The target was an M48 family metallopeptidase from Caldilineaceae, and the sequence used here may be just one domain of the protein.

Target sequence: MNGTRDELRGAKPDIDALVAQWADRLHVQVKRVQIRSMRSKWGSISTAGVLTLADDILRLPPDLAEYIVVHELMHLRYPDHRRGWRVSMGMVLPDWRERDFRLRNFQTVSTT

The design work began from a 64-residue minibinder: RRRRSKESLEELMKKFIAKMEKFLRAFLEEDGGGDEIDIEELEEFINILYRWTARELLEEWERQ

Here is the predicted structure of the unmutated complex.
Amino acid sequence: MNGTRDELRGAKPDIDALVAQWADRLHVQVKRVQIRSMRSKWGSISTAGVLTLADDILRLPPDLAEYIVVHELMHLRYPDHRRGWRVSMGMVLPDWRERDFRLRNFQTVSTT
Amino acid sequence: RRRRSKESLEELMKKFIAKMEKFLRAFLEEDGGGDEIDIEELEEFINILYRWTARELLEEWERQ
């Protein structure tokens, strides 16, 4: 291990690996991943494949961070949350609704 | 992941049909409010599903 690093800065490679694994599973292309300070949402993805994630994702349990990544990547297939998105989410992450509920509760506690 | 012989075209077609059926059945059975299925929404879903299912299976096939 060469040099010292902030735990927050050191978590980027883990997030990159998670994104790469899911992009591969979903057969979508991610141009790049960036982490930014975001107050109102956990992530976004552009039509060009730039995935932006809130830096607070680093404090989440791993399965909630996974949900955020899958959620955003699925928007490369389905731009909204209508039936198609929901059905496809259920096929790849069957408990996504439970994770979504936990994430909303976590955000209320964390962001005060 | 170990290397294997590539699937035949017939095997690929069977997987494609099975995936299409599975997702279409789930779409038709999804009761997000008890509303009728919008024909335009169904058409959009079929087009997206077809494109992504074909891409997914062909990419997986190429990795074999």
């Amino acid at each position: 291990m060469n040099g010292t690093r902030d735990e927050l800065r050191g978590a980027k490679p883990d997030i990159d690996a998670l994104v790469a694994q899911w992009a591969d599973r979903l057969h979508v292309q991610v141009k790049r991943v960036q982490i930014r300070s975001m107050r109102s949402k956990w992530g976004s993805i552009s039509t060009a494949g730039v995935l932006t994630l809130a830096d607070d994702i680093l404090r989440l349990p791993p399965d909630l961070a996974e949900y955020i990544v899958v959620h955003e990547l699925m928007h490369l297939r389905y731009p909204d949350h209508r039936r198609g998105w929901r059905v496809s989410m259920g096929m790849v992450l069957p408990d996504w609704r439970e994770r979504d509920f936990r994430l909303r509760n976590f955000q209320t506690v964390s962001t005060t | 992941r170990r290397r294997r012989s590539k699937e035949s075209l017939e095997e690929l077609m069977k997987k494609f049909i099975a995936k299409m059926e599975k997702f279409l059945r789930a779409f038709l059975e999804e009761d997000g409010g008890g509303d009728e299925i919008d024909i335009e929404e169904l058409e959009e879903f079929i087009n997206i599903l077809y494109r992504w299912t074909a891409r997914e299976l062909l990419e997986e096939w190429e990795r074999q």

The site on the target was mostly helical. It took in R25, L26 and H27, the stretch from M74 to R82, and a helix carrying R83, G84, R86, V87, S88, G90, M91 and V92, with R97 a little further along. Every structure and binding effect described here is a prediction model's guess, presumably a reasonable one, and none was measured.

Each variant was made from, and compared with, the parent sequence, meaning the best design up to that point. The first parent was the starting design, which the model could not place on the target with confidence.

## Variant 1: F27Y

F27Y was worth a look, because it left predicted binding about where it was. The substitution added a hydroxyl to an aromatic ring in the binder's first helix. Neither version had a dependable placement on the target, so there were no contacts to compare, and F27 stayed.

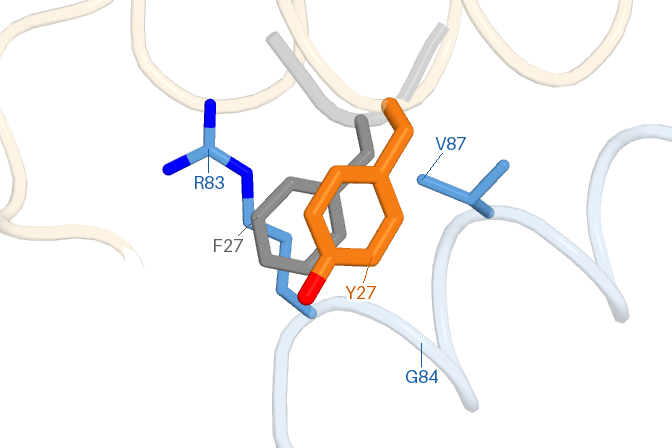
F27Y near target R83, G84 and V87, with the old side chain in gray, the new one in orange and the target's residues in blue. Here and below, any dashes link polar atoms that lie close in one sampled model; the text counts only contacts that most of the models share.

## Variant 2: E44D

Assessed for binding, the E44D variant was predicted to hold the target about as strongly as the parent sequence. Aspartate kept the negative charge at this position in the binder's second helix, on a shorter side chain. The complex remained uncertain, and the substitution was dropped.

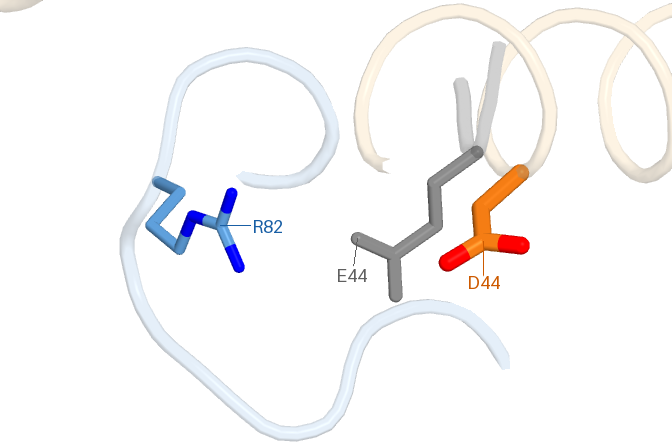
E44D shown with target R82.

## Variant 3: K22P

If tested, K22P would be expected to come out roughly level with the parent sequence. Proline usually disrupts a helix, and this one fell within the binder's first. With neither design reliably docked, though, the tie said little about tolerance for proline. K22 was retained.

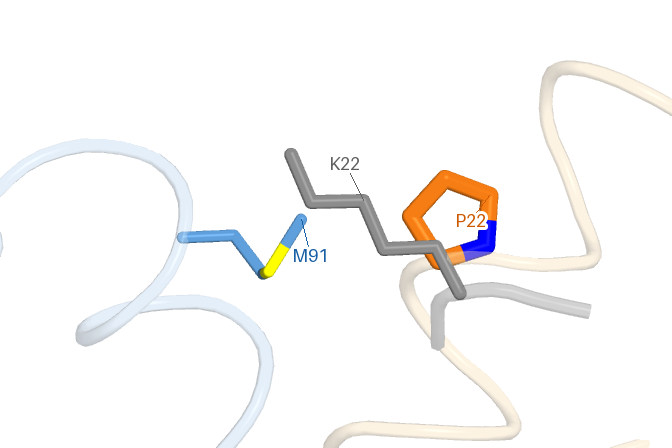
K22P shown with target M91.

## Variant 4: E56R+E59Q+R63G

E56R+E59Q+R63G was of interest because it impaired predicted binding. Near the end of the binder's second helix, it reversed one negative charge, neutralized another and replaced an arginine with flexible glycine. Both complexes were too uncertain for contacts to explain the decline, and the parent sequence stood.

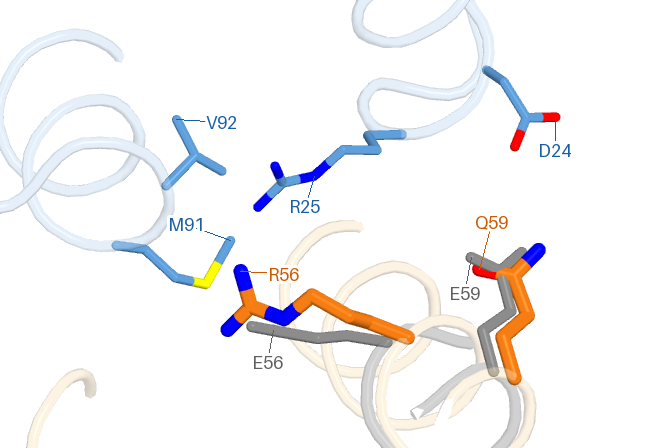
E56R and E59Q with target D24, R25, M91 and V92, the old binder laid onto the new pose.

## Variant 5: F23W+E36P

For F23W+E36P, the model predicted stronger binding than for the parent sequence, and the binder now took up a definite position. W23, in its first helix, lay against target V87, G90 and M91. Glycine leaves room on a helix surface, and a broad tryptophan ring is well suited to covering such a spot between greasy neighbors.

P36, in the binder's loop, made no lasting contact with the target, though it may have helped by stiffening the loop. The substitutions were not tried separately, so neither could take the credit. Both were carried forward.

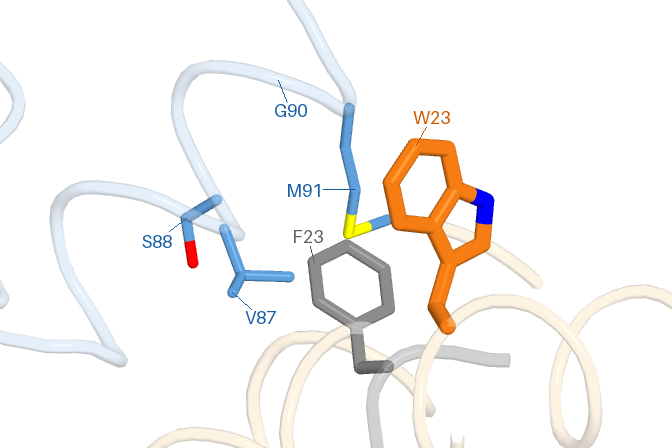
F23W beside target V87, S88, G90 and M91.

## Variant 6: A26L+E41D

In a test, A26L+E41D should fall behind the parent sequence, according to the model. In the binder's first helix, A26 had only grazed target V87, whereas the leucine reached both V87 and M91. In the second helix, E41 had rested against target R82, R83 and G84 and hydrogen bonded to the backbone of the latter two, despite the like charge of D80 nearby. D41 instead formed salt bridges with R82 and R83.

Those gains looked attractive, but the binder shifted. Its W23 lost target G90, its F27 lost G84, and its L28 lost a backbone hydrogen bond to R83. The new contacts may not have made up for the poorer fit, and the variant was discarded.

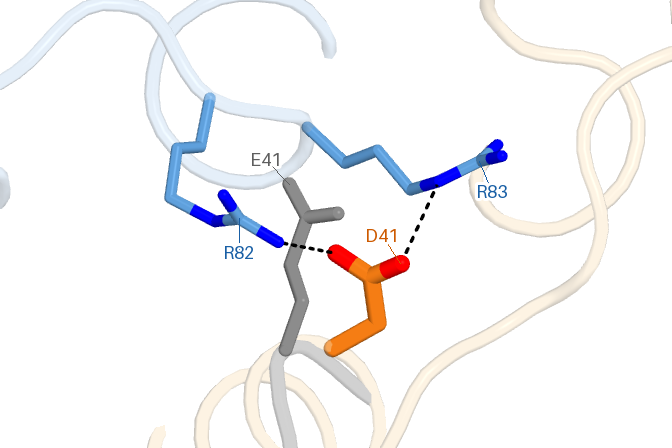
E41D with target R82 and R83, the old binder laid onto the new pose.

## Variant 7: W23L+L28Q+W52N

W23L+L28Q+W52N deserved a look, because it severely weakened predicted binding and left the binder without a reliable placement. In the parent sequence, W23 had covered target V87, G90 and M91, and the backbone of L28 had bonded to R83. W52, in the binder's second helix, had touched target L26, H27, M74, S88, M91 and V92 and hydrogen bonded to the backbone of L26.

Losing both large rings probably removed much of the buried nonpolar surface, although L28Q may also have contributed. None of the three was kept.

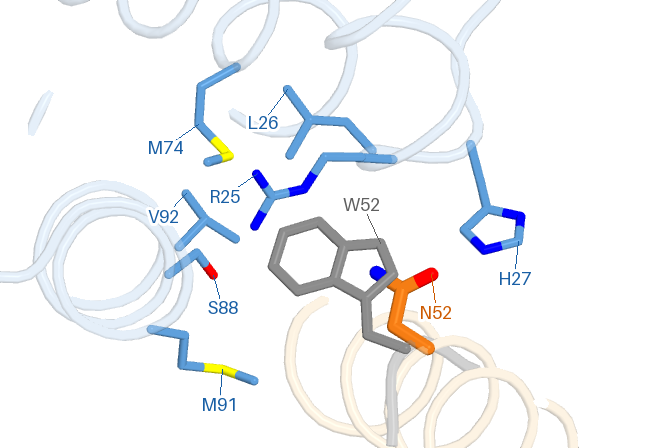
W52N with target R25, L26, H27, M74, S88, M91 and V92, the variant laid onto the earlier design's pose.

## Variant 8: I37W

The I37W variant was computed to bind about as strongly as the parent sequence. Isoleucine and tryptophan at this binder loop position both leaned on target R83, so the larger ring found no new partner. Binder D31 also lost its backbone hydrogen bond to target R86. I37 remained.

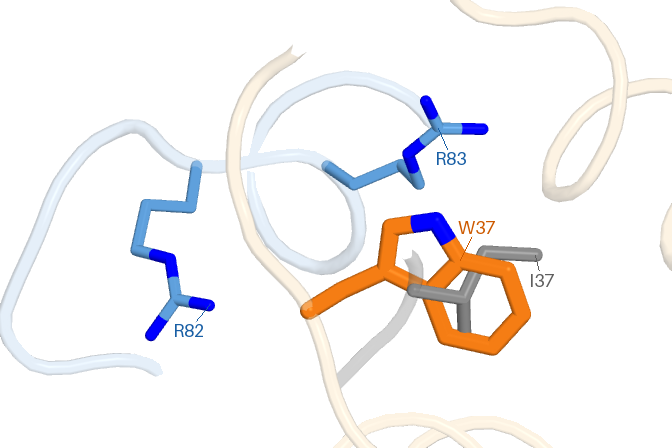
I37W beside target R82 and R83.

## Variant 9: R55S

Put to the test, R55S would be expected to finish far ahead of the parent sequence. R55, in the binder's second helix, had made a salt bridge and a hydrogen bond with target D24, and had lain against and bonded to H27. Serine kept only a hydrogen bond to H27.

Elsewhere along that helix, E44 came to rest on target R77, N47 hydrogen bonded to R77, and the backbone of F45 bonded to Y78. Meanwhile, binder F45 and L49 left M91, and I48 left Y78. One plausible reading is that removing a long, positive side chain let the helix settle better against an arginine-rich surface, which outweighed the lost salt bridge. This variant became the parent sequence.

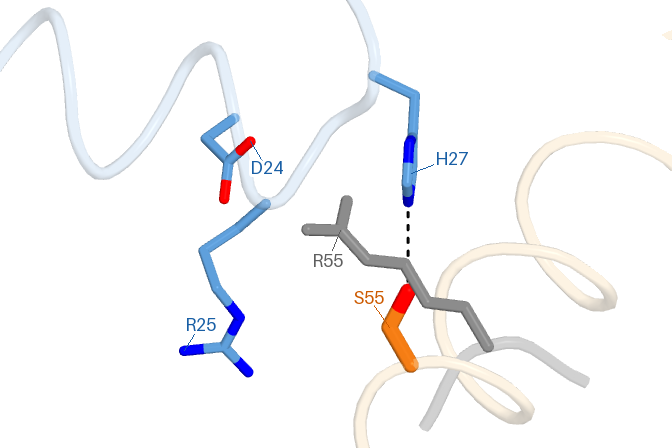
R55S near target D24, R25 and H27.

## Variant 10: A26L+L28I+E41N

A26L+L28I+E41N was notable for a steep drop in predicted binding, with the complex no longer confidently modelled. Binder A26 had been in slight contact with target V87, and the backbone of L28 had bonded to R83. E41 had nestled among target Y78, R82, R83 and G84, bonding to the backbone there.

Asparagine is shorter and uncharged, so it may have been unable to fill that role. However, both setbacks involving position 41 also included A26L, which could equally have been responsible. The parent sequence was unchanged.

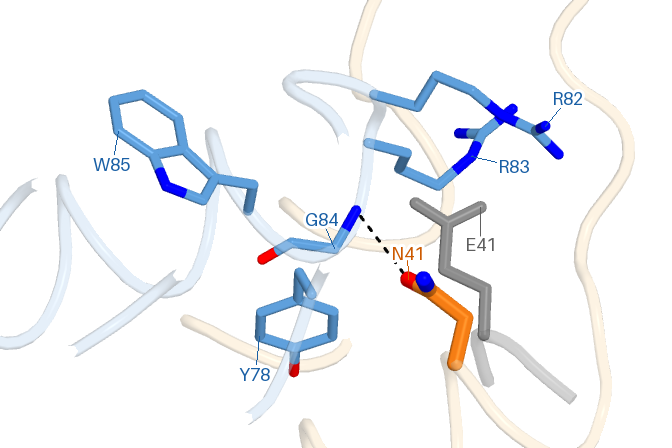
E41N with target Y78, R82, R83, G84 and W85.

## Variant 11: D35N+R51Y

With D35N+R51Y, binding was predicted to be weaker than with the parent sequence. In the binder's loop, D35 had just brushed target R83, while N35 touched R82 and made a backbone hydrogen bond to R83. In the second helix, Y51 kept the contact that R51 had with target H27 and removed a positive charge near R77.

Both changes looked harmless locally, but binder E44 lost R77, E41 lost Y78, and D31 lost its bond to R86. F45 and L49 returned to target M91, and I48 to Y78. This partial reversal of the rearrangement seen with R55S may explain the result. Neither substitution was adopted.

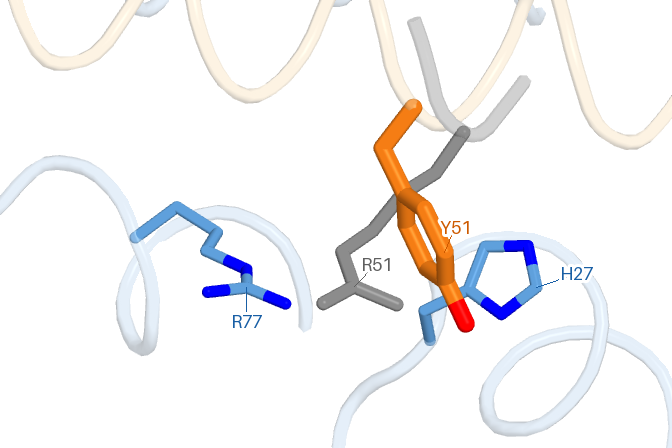
R51Y beside target H27 and R77.

## Variant 12: I48V+R51G+W52Y

Were I48V+R51G+W52Y tested, it would be expected to trail the parent sequence by a wide margin. All three positions lay in the binder's second helix. I48 had fitted against target M74, R77, S88 and M91, while the smaller valine touched only R77 and Y78. G51 gave up the contact with H27. W52 had covered target W22, R25, L26, M91 and V92, but Y52 sat against H27 and R77.

Binder W23 also slipped off target V87 and G90. The helix seemed to have lost its hold on the nonpolar patch around M91, and the set was rejected.

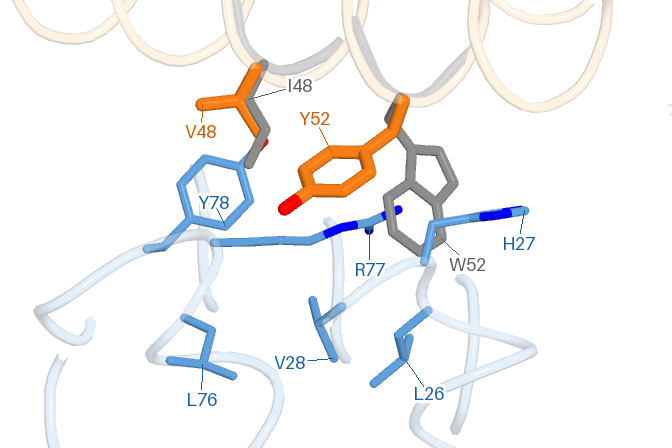
W52Y and I48V with target L26, H27, V28, L76, R77 and Y78, the old binder laid onto the new pose.

## Variant 13: W52Y

W52Y on its own merited a look, because it improved predicted binding. The tyrosine gave up the tryptophan's contacts with target W22 and L26, but stayed against R25, M91 and V92 and added a hydrogen bond to R25. Binder E56 gained a salt bridge with R25, and the backbone of R51 bonded to H27, although E59 came near the like charge of target D24.

A ring with a polar tip seemed to suit this border between greasy and charged surface. The result also suggested that the previous variant had suffered from I48V, R51G or the combination, since tyrosine alone was favorable. W52Y joined the parent sequence.

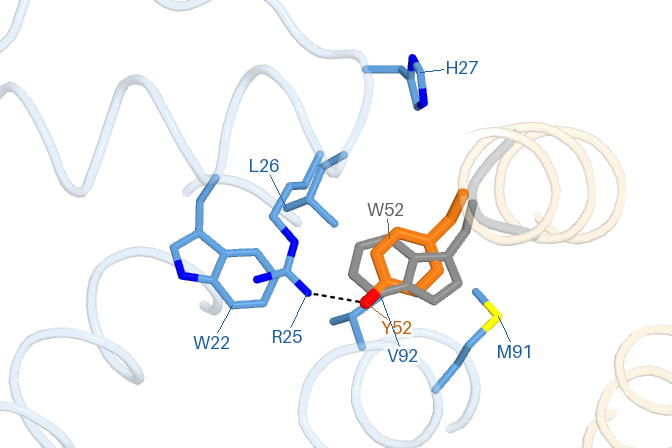
W52Y among target W22, R25, L26, H27, M91 and V92.

## Variant 14: E44D+R51E

The model assessed E44D+R51E as binding far less strongly than the parent sequence. Binder E51 kept the contacts with target H27 and turned a repulsion from R77 into a salt bridge. But where E44 had lain against R77 and Y78 and formed its own salt bridge with R77, the shorter D44 hardly reached either.

Binder N47 also lost its hydrogen bond to R77, and I48 lost M74 and S88. The new ion pair apparently could not replace that network. E44D had been neutral in the starting design, but there had been no settled interface to disturb then. Both substitutions were dropped.

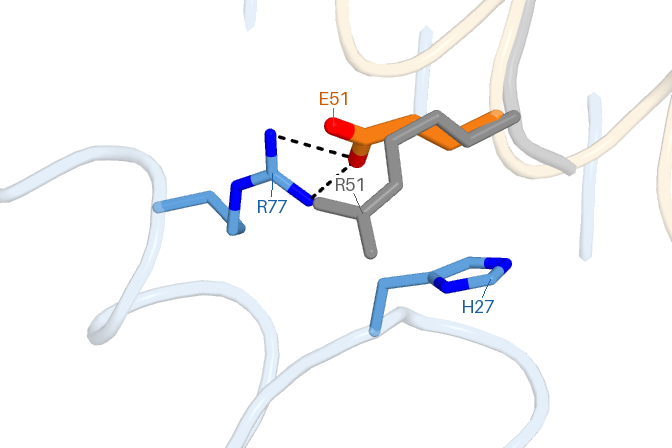
R51E beside target H27 and R77.

## Variant 15: G32D+R51A+E59M

If tested, G32D+R51A+E59M should come out ahead of the parent sequence, going by the prediction. In the binder's loop, G32 had only skimmed target R83, whereas D32 rested against it and formed a salt bridge with R86. A51 preserved the contact and backbone hydrogen bond with target H27 while removing the positive charge near R77. M59 had no persistent partner, but it removed the negative charge near target D24.

Binder I37 lost its contact with R83. Each substitution made electrostatic sense, though their shares of the gain could not be separated. All three were kept.

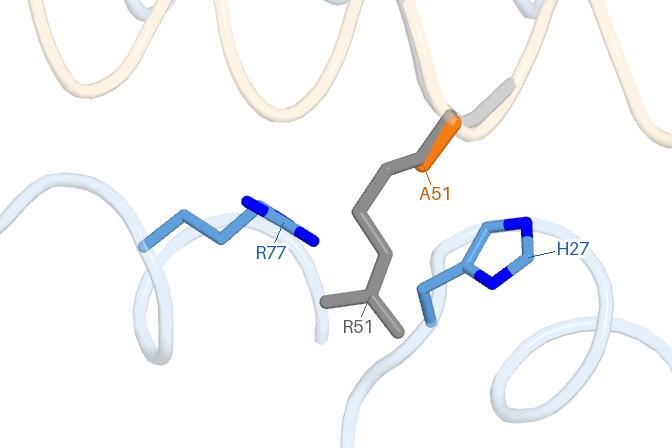
R51A beside target H27 and R77.

## Variant 16: Y52T

Y52T was instructive, because it sharply reduced predicted binding. Binder Y52 had hydrogen bonded to target R25 and covered R25, M91 and V92, while threonine touched only H27. Binder W23 also moved from target V87 and G90 toward S88 and V92, and E30 lost its packing against R86.

Threonine retained a hydroxyl but presumably lacked the reach and surface of a ring, consistent with the earlier setback involving W52N. Y52 stayed.

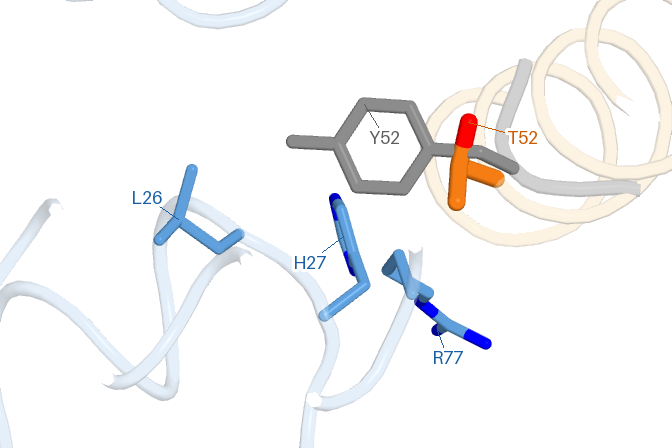
Y52T with target L26, H27 and R77, the old binder laid onto the new pose.

## Variant 17: F45Y

The F45Y variant was predicted to bind far more weakly than the parent sequence. Both rings, in the binder's second helix, touched target V87, but Y45 lacked the backbone hydrogen bond to Y78. Binder I48 also lost target S88 and M91. The added hydroxyl may have found neither room nor a partner, nudging the helix out of place. F45 was retained.

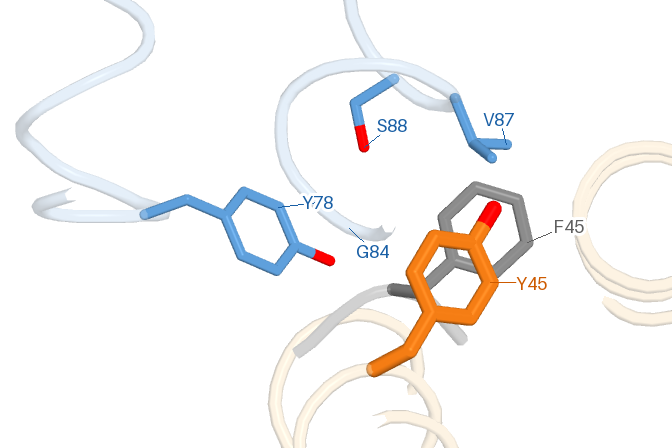
F45Y with target Y78, G84, V87 and S88.

## The resulting design

The best design overall was variant 15, which carried F23W, G32D, E36P, R51A, W52Y, R55S and E59M. It was predicted to bind far better than the starting design, with a confidently modelled interface.

Final sequence: RRRRSKESLEELMKKFIAKMEKWLRAFLEEDDGGDPIDIEELEEFINILYAYTASELLMEWERQ

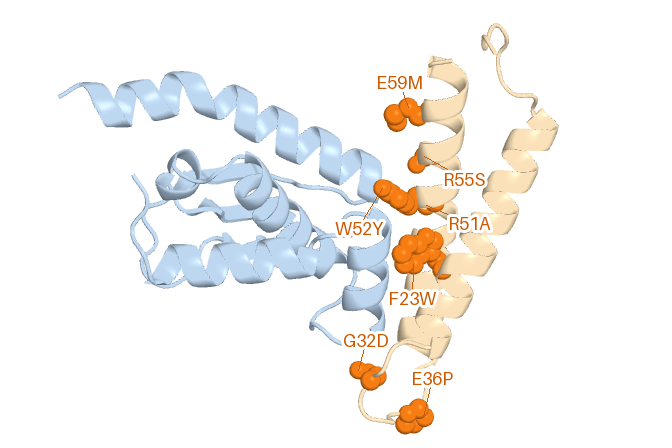
The whole final complex, with the target in pale blue, the binder in pale orange and the side chains that differ from the start as orange spheres.

The predictions favored a binder that covered the target's nonpolar patch around V87, M91 and V92. That meant tryptophan at binder position 23, phenylalanines at 27 and 45, isoleucine at 48, and a large ring at 52, where tyrosine did best and also bonded to target R25.

Around that core, they favored acidic side chains able to reach the target's arginines: E30 to R86 and R97, D32 to R86, E41 to R82, E44 to R77 and E56 to R25. Binder N47 added a hydrogen bond to R77, and the backbone at 27, 28 and 30 bonded to R83. Facing target H27, the preferred design had small residues, alanine at 51 and serine at 55.

The changes to avoid, by these predictions, were a small side chain at 52, tyrosine at 45 and a return to arginine at 55. Shrinking 23, 41, 44 or 48, enlarging 26 or putting glycine at 51 also looked risky, though those setbacks all came in combinations. A new salt bridge was no guarantee of better predicted binding when the surrounding contacts slipped.